# Design review: an antibody Fv against L-dopachrome isomerase from *Selaginella moellendorffii*

The target is L-dopachrome isomerase, a member of the macrophage migration inhibitory factor family; the sequence used may be one domain of it. The binder is an antibody Fv, with heavy chain HC and light chain LC. Residues are numbered sequentially along each chain as shown.

Structures and outcomes alike were computed, so "stronger" and "weaker" here describe predictions and not measured affinities.

Target sequence: MPTLNISTNVPLDGVSTSDILKDASRTVARVLGKPESYVMIIINGAVPISFGGSEEPAAYGELVSIGAISPDSNKKLSKAIAELLQSKLAVPPNRFYIKFYDVKGSNFGWNGSTF

Starting design: VH: QVQLQETGGGLVQPGGSMKISCVTSGFDFSDAYMSWVRQSPGKGLEWVAEIVKLISEITTYYAPSVKGRFTVSRDDSQNMVYLQMNNLRAEDTGIYYCAQLNKKILTFDYWGQGTTVTVSS VL: DIVLTQTPLTLPVSPGQRATISCRASQSISDDFGIFLNWYQQKPGQPPKLLVHAASKLESGVPARFSGSGSGTDFTLTIHPVEPEDFATYYCQQFYKNRITFGGGTKLEIK

Predicted starting complex, target first:
């Protein structure tokens, strides 16, 4: 059930978002050791963002997971997602924040219930 | 439709080296999780190694029994997976299967027929 | 690494009877999210065939006489009634996070 939600001020017009979603989904699933069928990837483009007082390309991500969150997996995902956003959207790694949330199944809904 | 075929097995002396190969077809190789799984009469099935492309990097995983001695690699232009086995020991003897993991549910759905590696003096 | 211990190593049964195969993990391979244990059947000269994933979910085409159960560290594959084609070796396998291991196998034999 891992969910990666990314917002960026970069417009997504003309960008292969399907490639971004596919690569992110496979990477999140494998690094967390979860079935990819449980992984959700969201990308929001053209969101107004200021970072350091600048509107140059930037992004913010949140990853929510029931377990599998650790310092090692967080570091791997932070690096991997930063590389993806740099290569596909030209967002510099130093203008990208990502936060990791380890949640209880009872606080995460799916299929009309909780986990 | 999915096809996996291992080659390159044979007889090798202890301390020797061998490279085995798996040719694949019928699926998107660049998106696939590929593994080597071996089987011996005394130990049954043992997962050996995995290789996957994550973002722009090739990532590998190894069983403790082979780490440092075996190297898994891939050639995406030829849809091939390789296993380089160095410093071979008698306990490495077995049938080596190439297997594709169903990443959706974490199951080994497709297996080759295997290639036999015998480590004996 | 997570060690999977299967018992018994050999299970003699007669056709029509119930066979129960146990798999015990050295640490939990389930969490709030799912159960990361699969079962495979292997006949001589063939690669393994997936029977069950997520401890209890039968694969398409697997007869209803097969059932899986368990969570945490203790898992069971049950065959009832045993048919002649079921005599084979059965393996449990886990994929919890980055680690894939197999059980030692249980050979189901005709009694």
């Amino acid at each position: 059930m891992p969910t990666l939600n990314i917002s960026t001020n970069v417009p997504l017009d003309g960008v292969s978002t399907s490639d971004i979603l596919k690569d992110a989904s496979r990477t999140v699933a494998r690094v967390l050791g979860k079935p990819e069928s449980y992984v959700m990837i969201i990308i929001n483009g053209a969101v107004p963002i200021s970072f350091g007082g600048s509107e140059e390309p930037a992004a913010y991500g949140e990853l929510v997971s029931i377990g599998a969150i650790s310092p090692d997996s967080n570091k791997k995902l932070s690096k991997a997602i930063a590389e993806l956003l740099q290569s596909k959207l030209a967002v510099p790694p130093n203008r990208f924040y990502i936060k990791f949330y380890d949640v209880k199944g009872s606080n995460f809904g799916w299929n009309g219930s909780t986990f | 439709q999915v096809q996996l075929q291992e080659t390159g097995g044979g007889l090798v002396q202890p301390g020797g080296s061998m490279k085995i190969s798996c040719v694949t077809s019928g699926f998107d190789f660049s998106d696939a999780y590929m593994s080597w799984v071996r089987q011996s009469p005394g130990k049954g099935l043992e997962w050996v190694a995995e290789i996957v492309k994550l973002i722009s990097e090739i990532t590998t995983y190894y069983a403790p029994s082979v780490k440092g001695r075996f190297t898994v690699s891939r050639d995406d232009s030829q849809n091939m997976v390789y296993l380089q086995m160095n410093n071979l020991r008698a306990e490495d003897t077995g049938i080596y299967y190439c297997a594709q993991l169903n990443k959706k549910i974490l199951t080994f759905d497709y297996w080759g027929q295997g290639t036999t590696v015998t480590v004996s003096s | 690494d997570i060690v999977l211990t299967q018992t018994p190593l050999t299970l003699p049964v007669s056709p029509g009877q119930r066979a129960t195969i146990s798999c015990r993990a050295s640490q939990s391979i389930s969490d709030d999210f799912g159960i990361f244990l699969n079962w495979y059947q292997q006949k001589p000269g063939q690669p393994p065939k997936l029977l069950v994933h997520a401890a209890s979910k039968l694969e398409s085409g697997v007869p209803a006489r097969f059932s899986g159960s368990g969570s945490g560290t203790d898992f069971t594959l049950t065959i009832h009634p045993v048919e002649p084609e079921d005599f084979a070796t059965y393996y449990c396998q886990q994929f919890y996070k980055n680690r894939i291991t197999f059980g030692g196998g249980t050979k189901l034999e005709i009694k």

In the starting model, CDR-H1 and CDR-H2 lay along the target helix containing Asp23, Arg26, Thr27 and Arg30. HC Glu50 paired with target Arg30, HC Glu57 paired with target Lys79, and HC Ile55 filled a nonpolar spot by Thr27, Ala80 and Leu84. CDR-H3 ran past target Pro35, Glu36 and Ser37. CDR-L1 covered Met1, Lys34, Pro35, Tyr38 and Ile66, while CDR-L3 touched Arg30. This design was the first baseline, and each step below was compared with the baseline of its moment.

## 1. HC K104D + HC I105D

Both edits fell in CDR-H3. There is reason to expect that the pair makes binding to the target much weaker, so the baseline stayed as it was. HC Lys104 had hydrogen-bonded to target Ser37 through its backbone, and HC Ile105 had made slight contact with Pro35 and Ser37. With both aspartates in place, the model gave no pose reliable enough to read contacts from. A plausible reason is that two new negative charges suit a loop beside target Glu36 poorly.

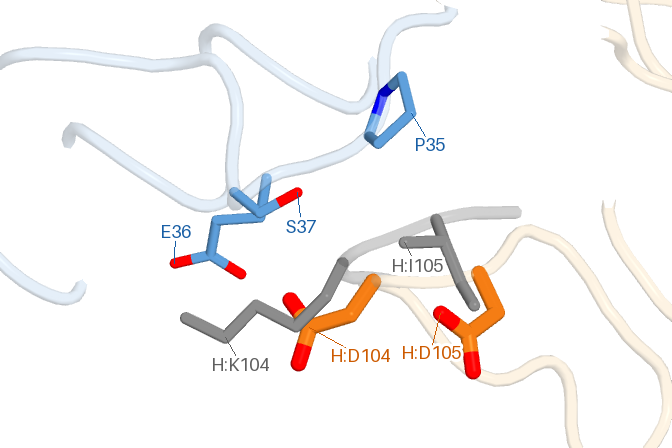
Close-up of HC K104D + HC I105D near target Pro35, Glu36 and Ser37, with the old side chains gray, the new ones orange and the target's residues blue. These views use one predicted model apiece and draw its polar contacts as dashes; only those that persist from model to model count as bonds in the text.

## 2. HC D28Q + LC D32Y + LC F33I

One edit was in CDR-H1 and two were in CDR-L1. Together they are likely, relative to the baseline, detrimental to binding the target, and none was kept. HC Asp28 had formed a salt bridge with target Lys22; HC Gln28 held no lasting contact. LC Tyr32 gained packing on Ile66 and Phe115 and a side-chain hydrogen bond to the backbone of Ile66. LC Ile33 kept Met1, Lys34 and Tyr38 but lost Ile66, where LC Phe33 had packed. The lost charge pair may have contributed, but the contacts do not show which edit was responsible.

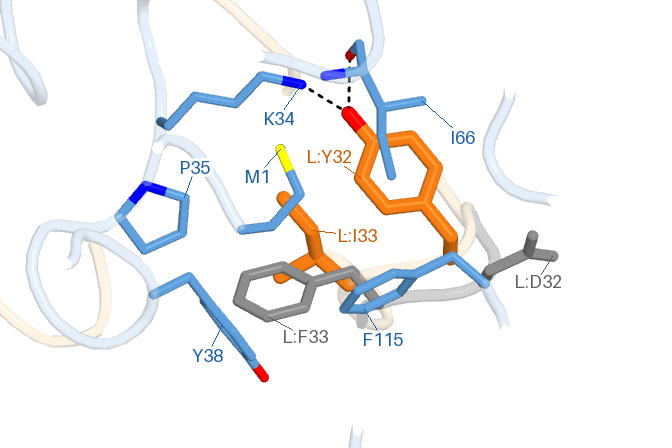
Close-up of LC F33I + LC D32Y near target Met1, Lys34, Pro35, Tyr38, Ile66 and Phe115, with the old binder laid onto the new pose.

## 3. HC D31K + HC K103S + LC G34I

These edits touched CDR-H1, CDR-H3 and CDR-L1. Predicted affinity of the binder for the target following them, with the baseline as reference, increases, and all three were carried forward. HC Asp31 had paired with target Arg26; HC Lys31 paired instead with Asp23 and packed on Arg26. HC Ser103 gave up the salt bridge of HC Lys103 with Glu36 but kept a hydrogen bond to it and the backbone pairing. LC Gly34 had made no lasting contact, whereas LC Ile34 packed on Met1, Pro35 and Tyr38. The added nonpolar surface may have helped, though the three effects cannot be separated. The salt bridge from HC Asp28 to Lys22 also disappeared, without preventing the predicted gain.

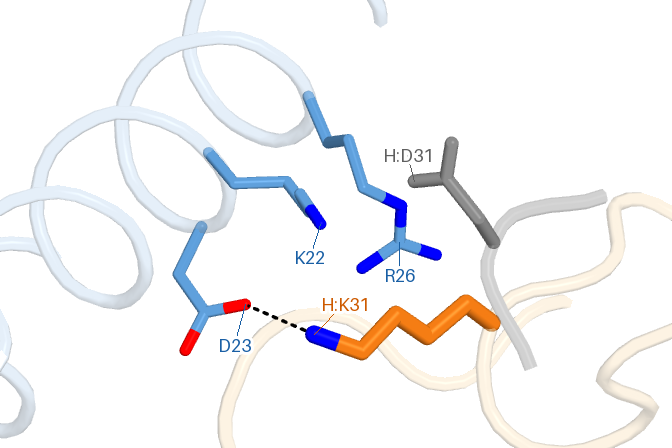
Close-up of HC D31K near target Lys22, Asp23 and Arg26.

## 4. LC N98G

What was modeled here was a single edit in CDR-L3, and it appears to leave binding to the target unaffected. The baseline was unchanged. LC Asn98 had hydrogen-bonded to target Arg30 and, through its side chain, to the backbone of Val31. LC Gly98 kept only a hydrogen bond from its own backbone to Arg30. That remaining bond may have made up for the lost side chain.

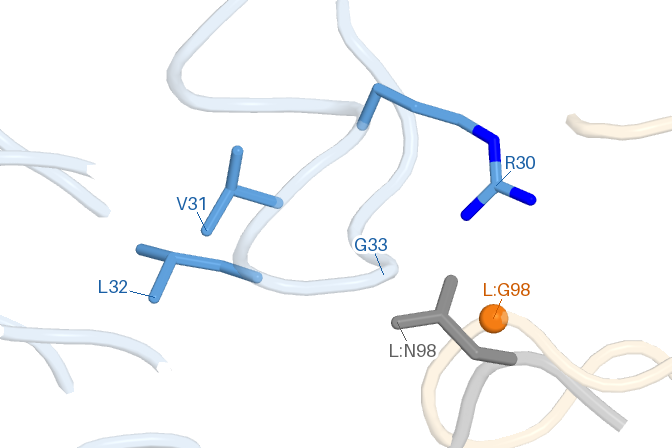
Close-up of LC N98G near target Arg30, Val31, Leu32 and Gly33.

## 5. HC K104R + HC L106P + LC F95V

Two edits sat in CDR-H3 and one in CDR-L3. There is reason to expect that the set makes binding to the target weaker, and it was dropped. HC Arg104 kept the backbone hydrogen bonds to target Ser37 but lost the packing of HC Lys104 on Glu36. HC Pro106 still packed on Pro35 but no longer on Lys34, and LC Val95 lost the slight contact LC Phe95 had made with Arg30. HC Tyr33 also stopped packing on Arg30. Smaller nonpolar side chains at HC 106 and LC 95 may explain part of the loss, but the edits were not tested apart.

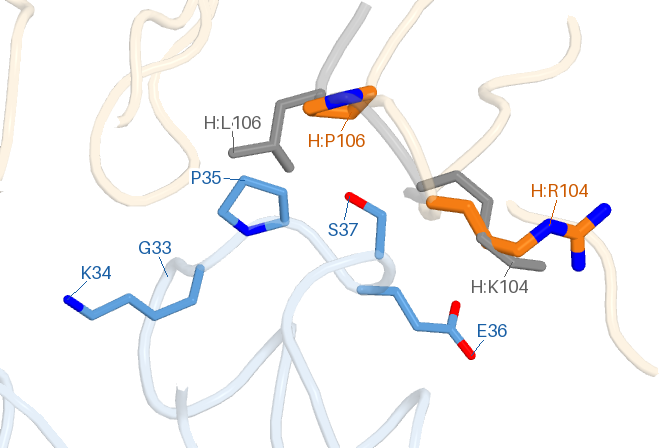
Close-up of HC K104R + HC L106P near target Gly33, Lys34, Pro35, Glu36 and Ser37.

## 6. HC A32W + HC S56N + LC F36L

The edits were spread over CDR-H1, CDR-H2 and CDR-L1. As a set they are likely, relative to the baseline, neutral for binding the target, and none was carried forward. HC Trp32 found no lasting contact despite its size. HC Ser56 had hydrogen-bonded to target Glu83, while HC Asn56 only grazed Ser87. LC Leu36 packed on Pro35, which LC Phe36 had touched slightly; either nonpolar side chain seems to suit that proline. HC Lys31 lost its salt bridge with Asp23, and the contacts do not explain why this carried no predicted cost.

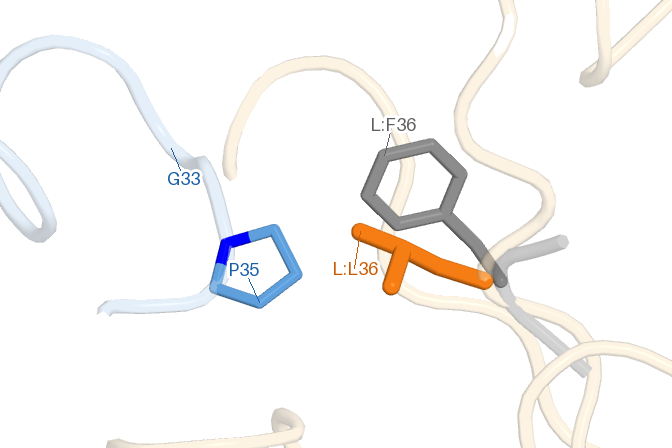
Close-up of LC F36L near target Gly33 and Pro35.

## 7. HC I55L + HC K104Y + LC N98Q

This step changed CDR-H2, CDR-H3 and CDR-L3. Predicted affinity following the three edits, with the baseline as reference, is maintained, and the baseline stood. HC Leu55 kept Ala80 and Leu84 on the target, exchanging Thr27 for Asp23. HC Tyr104 retained the backbone bonds to Ser37 and packed on Ser37 as well as Glu36. LC Gln98 hydrogen-bonded through its side chain to the backbones of Arg30 and Val31. Leucine and isoleucine are similar in size and polarity, which may be why the swap at HC 55 was tolerated.

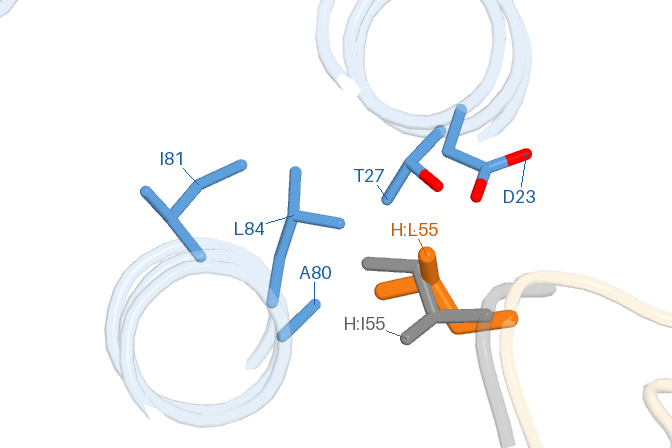
Close-up of HC I55L near target Asp23, Thr27, Ala80, Ile81 and Leu84.

## 8. HC K104F

What was modeled in this step was one edit in CDR-H3, and it appears to enhance binding to the target. HC Phe104 was carried forward. The backbone hydrogen bonds to target Ser37 were the same as with HC Lys104, and packing on Glu36 was joined by packing on Ser37. Because nothing else changed, the predicted gain belongs to this edit. An uncharged aromatic ring probably loses less than lysine does when buried, although HC Tyr104 had made the same contacts in a set that brought no gain.

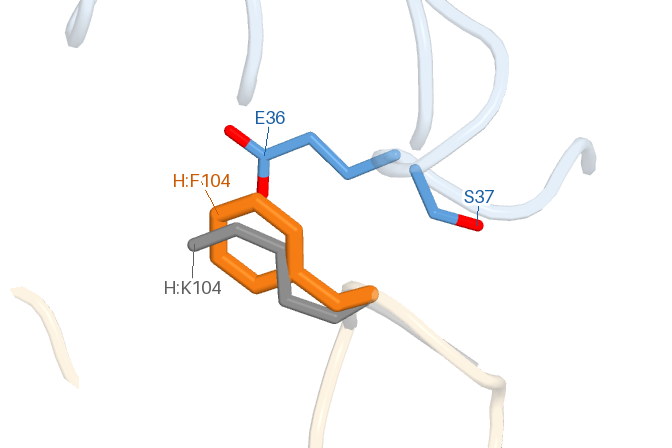
Close-up of HC K104F near target Glu36 and Ser37.

## 9. HC Y33F + LC F33K

One edit was in CDR-H1, the other in CDR-L1. There is reason to expect that the pair makes binding to the target stronger, and both were carried forward. HC Tyr33 had used its side chain to hydrogen-bond to the backbone of target Arg26; HC Phe33 lost that bond but packed on Arg26 as well as Arg30. LC Phe33 had packed on Tyr38, Trp110 and Phe115. LC Lys33 kept only Phe115, adding a side-chain hydrogen bond to the backbone of Thr114. Lysine's long polar chain may suit this stretch near the target's C-terminus, but the pair was not split.

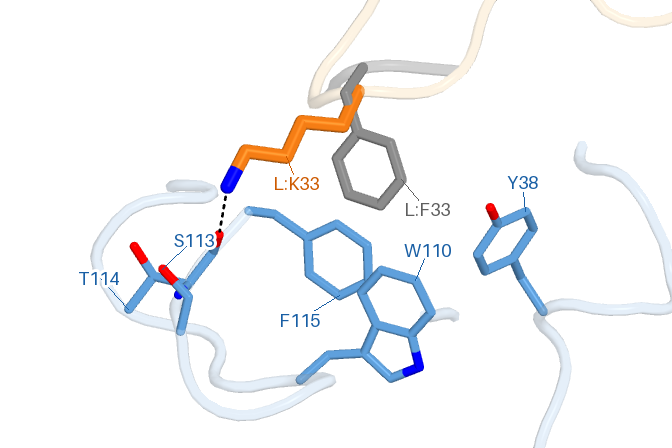
Close-up of LC F33K near target Tyr38, Trp110, Ser113, Thr114 and Phe115.

## 10. HC S103M

This single edit lay in CDR-H3. It is likely, relative to the baseline, beneficial for binding the target, and HC Met103 was carried forward. HC Ser103 had hydrogen-bonded to target Glu36. HC Met103 kept the backbone pairing with Glu36 and packed on Ala29 and Arg30. The larger nonpolar side chain probably gained more from that packing than was lost with serine's hydrogen bond. In CDR-L1, LC Ile34 moved its packing from Pro35 to Phe115.

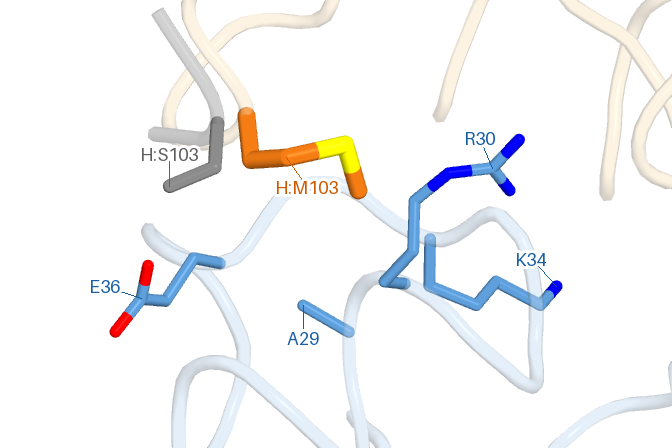
Close-up of HC S103M near target Ala29, Arg30, Lys34 and Glu36.

## 11. HC F104Y + HC I105V + LC F95Y

Two neighbors in CDR-H3 changed along with one residue in CDR-L3. Predicted affinity following these edits, with the baseline as reference, decreases, and none was kept. HC Tyr104 held every contact of HC Phe104 with target Glu36 and Ser37 and added a backbone bond to Glu36. HC Val105 and LC Tyr95 made only slight contacts, as their predecessors had. HC Ile55 lost Thr27, and LC Ile34 moved back from Phe115 to Pro35. These small shifts do not clearly explain the result, nor do they single out an edit.

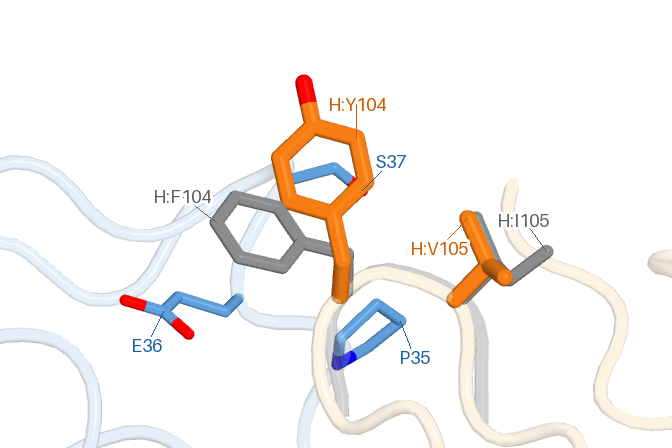
Close-up of HC F104Y + HC I105V near target Pro35, Glu36 and Ser37.

## 12. LC D31G

What was modeled here was one edit in CDR-L1, and it appears to leave binding to the target unaffected. The baseline was kept. LC Asp31 had formed a salt bridge with target Lys34, and LC Gly31 made no lasting contact. LC Asp32 gained packing on Ile66. The salt bridge may have contributed little overall, since pairing charges also means stripping them of water.

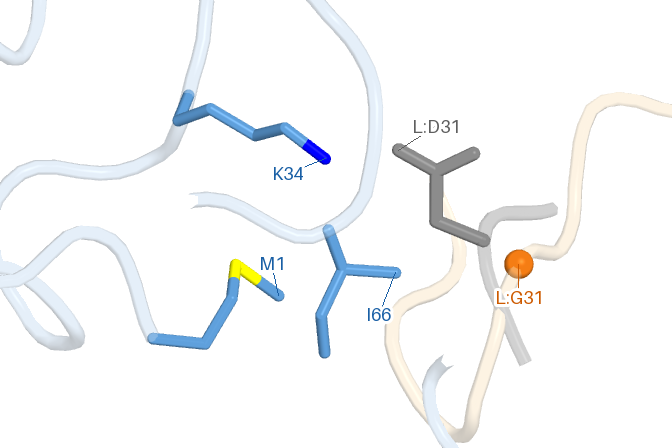
Close-up of LC D31G near target Met1, Lys34 and Ile66.

## 13. HC F104W

Again a single CDR-H3 edit was made. There is reason to expect that it makes binding to the target neither stronger nor weaker, and HC Phe104 remained. HC Trp104 reproduced the packing on target Glu36 and Ser37 and the backbone hydrogen bonds to Ser37. Both side chains are large and aromatic, which probably accounts for the tie.

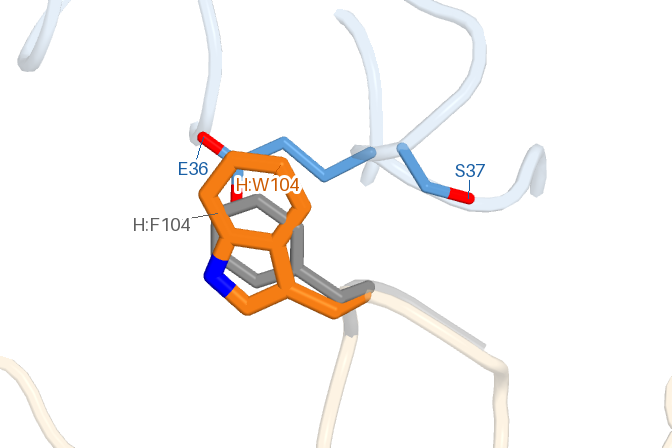
Close-up of HC F104W near target Glu36 and Ser37.

## 14. HC M103S + HC F104K + LC K33G

Two edits were in CDR-H3 and one in CDR-L1. Together they are likely, relative to the baseline, strongly detrimental to binding the target, and none was kept. HC Ser103 regained a hydrogen bond to target Glu36 but lost the packing on Ala29 and Arg30. HC Lys104 gained a salt bridge with Glu36 but lost the packing on Ser37. LC Gly33 lost both the bond to Thr114 and the packing on Phe115. The shared loss of side-chain packing probably mattered more than the added polar contacts, though the share of each edit is unknown.

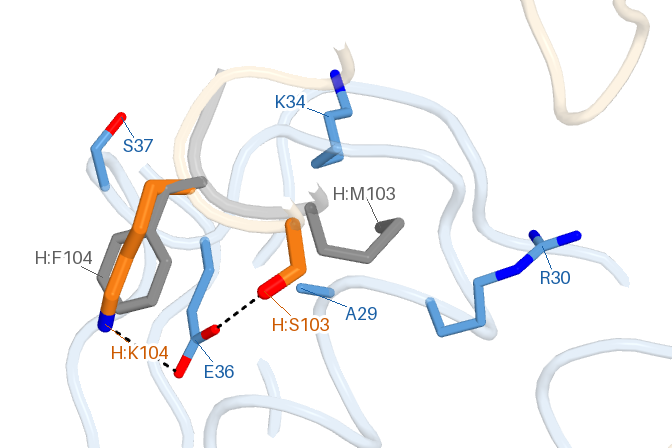
Close-up of HC F104K + HC M103S near target Ala29, Arg30, Lys34, Glu36 and Ser37.

## The final design

The overall best was the baseline set at step 10. It carried HC D31K + HC Y33F + HC K103M + HC K104F and LC F33K + LC G34I, and was predicted to bind far better than the starting design, with a confidently modeled interface.

Final design: VH: QVQLQETGGGLVQPGGSMKISCVTSGFDFSKAFMSWVRQSPGKGLEWVAEIVKLISEITTYYAPSVKGRFTVSRDDSQNMVYLQMNNLRAEDTGIYYCAQLNMFILTFDYWGQGTTVTVSS VL: DIVLTQTPLTLPVSPGQRATISCRASQSISDDKIIFLNWYQQKPGQPPKLLVHAASKLESGVPARFSGSGSGTDFTLTIHPVEPEDFATYYCQQFYKNRITFGGGTKLEIK

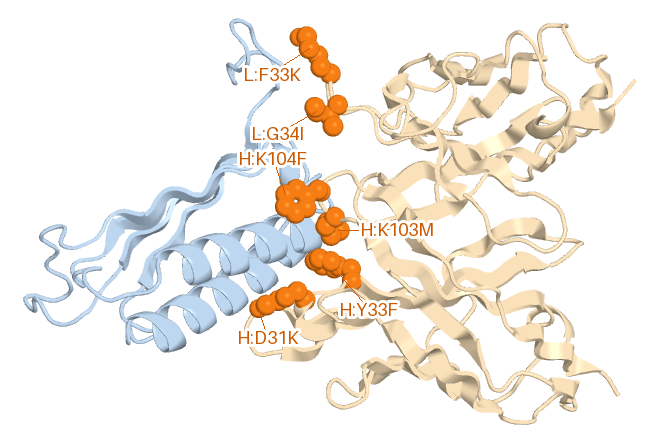
The whole final complex, with the target pale blue, the binder pale orange and the side chains that differ from the start shown as orange spheres.

## What this target wants from a binder

The predictions favor a CDR-H3 that packs on target Ala29, Arg30, Glu36 and Ser37 while its backbone bonds to Glu36 and Ser37. The clearest evidence is at HC 104, where phenylalanine beat lysine in isolation and tryptophan matched it; tyrosine's own effect is unresolved. At HC 103, methionine beat serine in isolation.

Around the helix bearing Asp23, Arg26 and Arg30, the favored design used lysine at HC 31 and phenylalanine at HC 33, both supported only within sets. HC 55 filled its nonpolar spot with isoleucine, and leucine was tolerated. HC Glu50 and HC Glu57 faced Arg30 and Lys79 throughout, but neither was tested.

On the light chain, isoleucine at LC 34 and lysine at LC 33 came with predicted gains, again in sets. LC 31 and LC 98 look more forgiving, as glycine cost nothing at either.

What to avoid, on these predictions, is paired acids at HC 104 and HC 105, and giving up packing at HC 103, HC 104 and LC 33 together. Changes at HC 106 and LC 95 appeared only in losing sets, so they call for caution rather than a firm rule.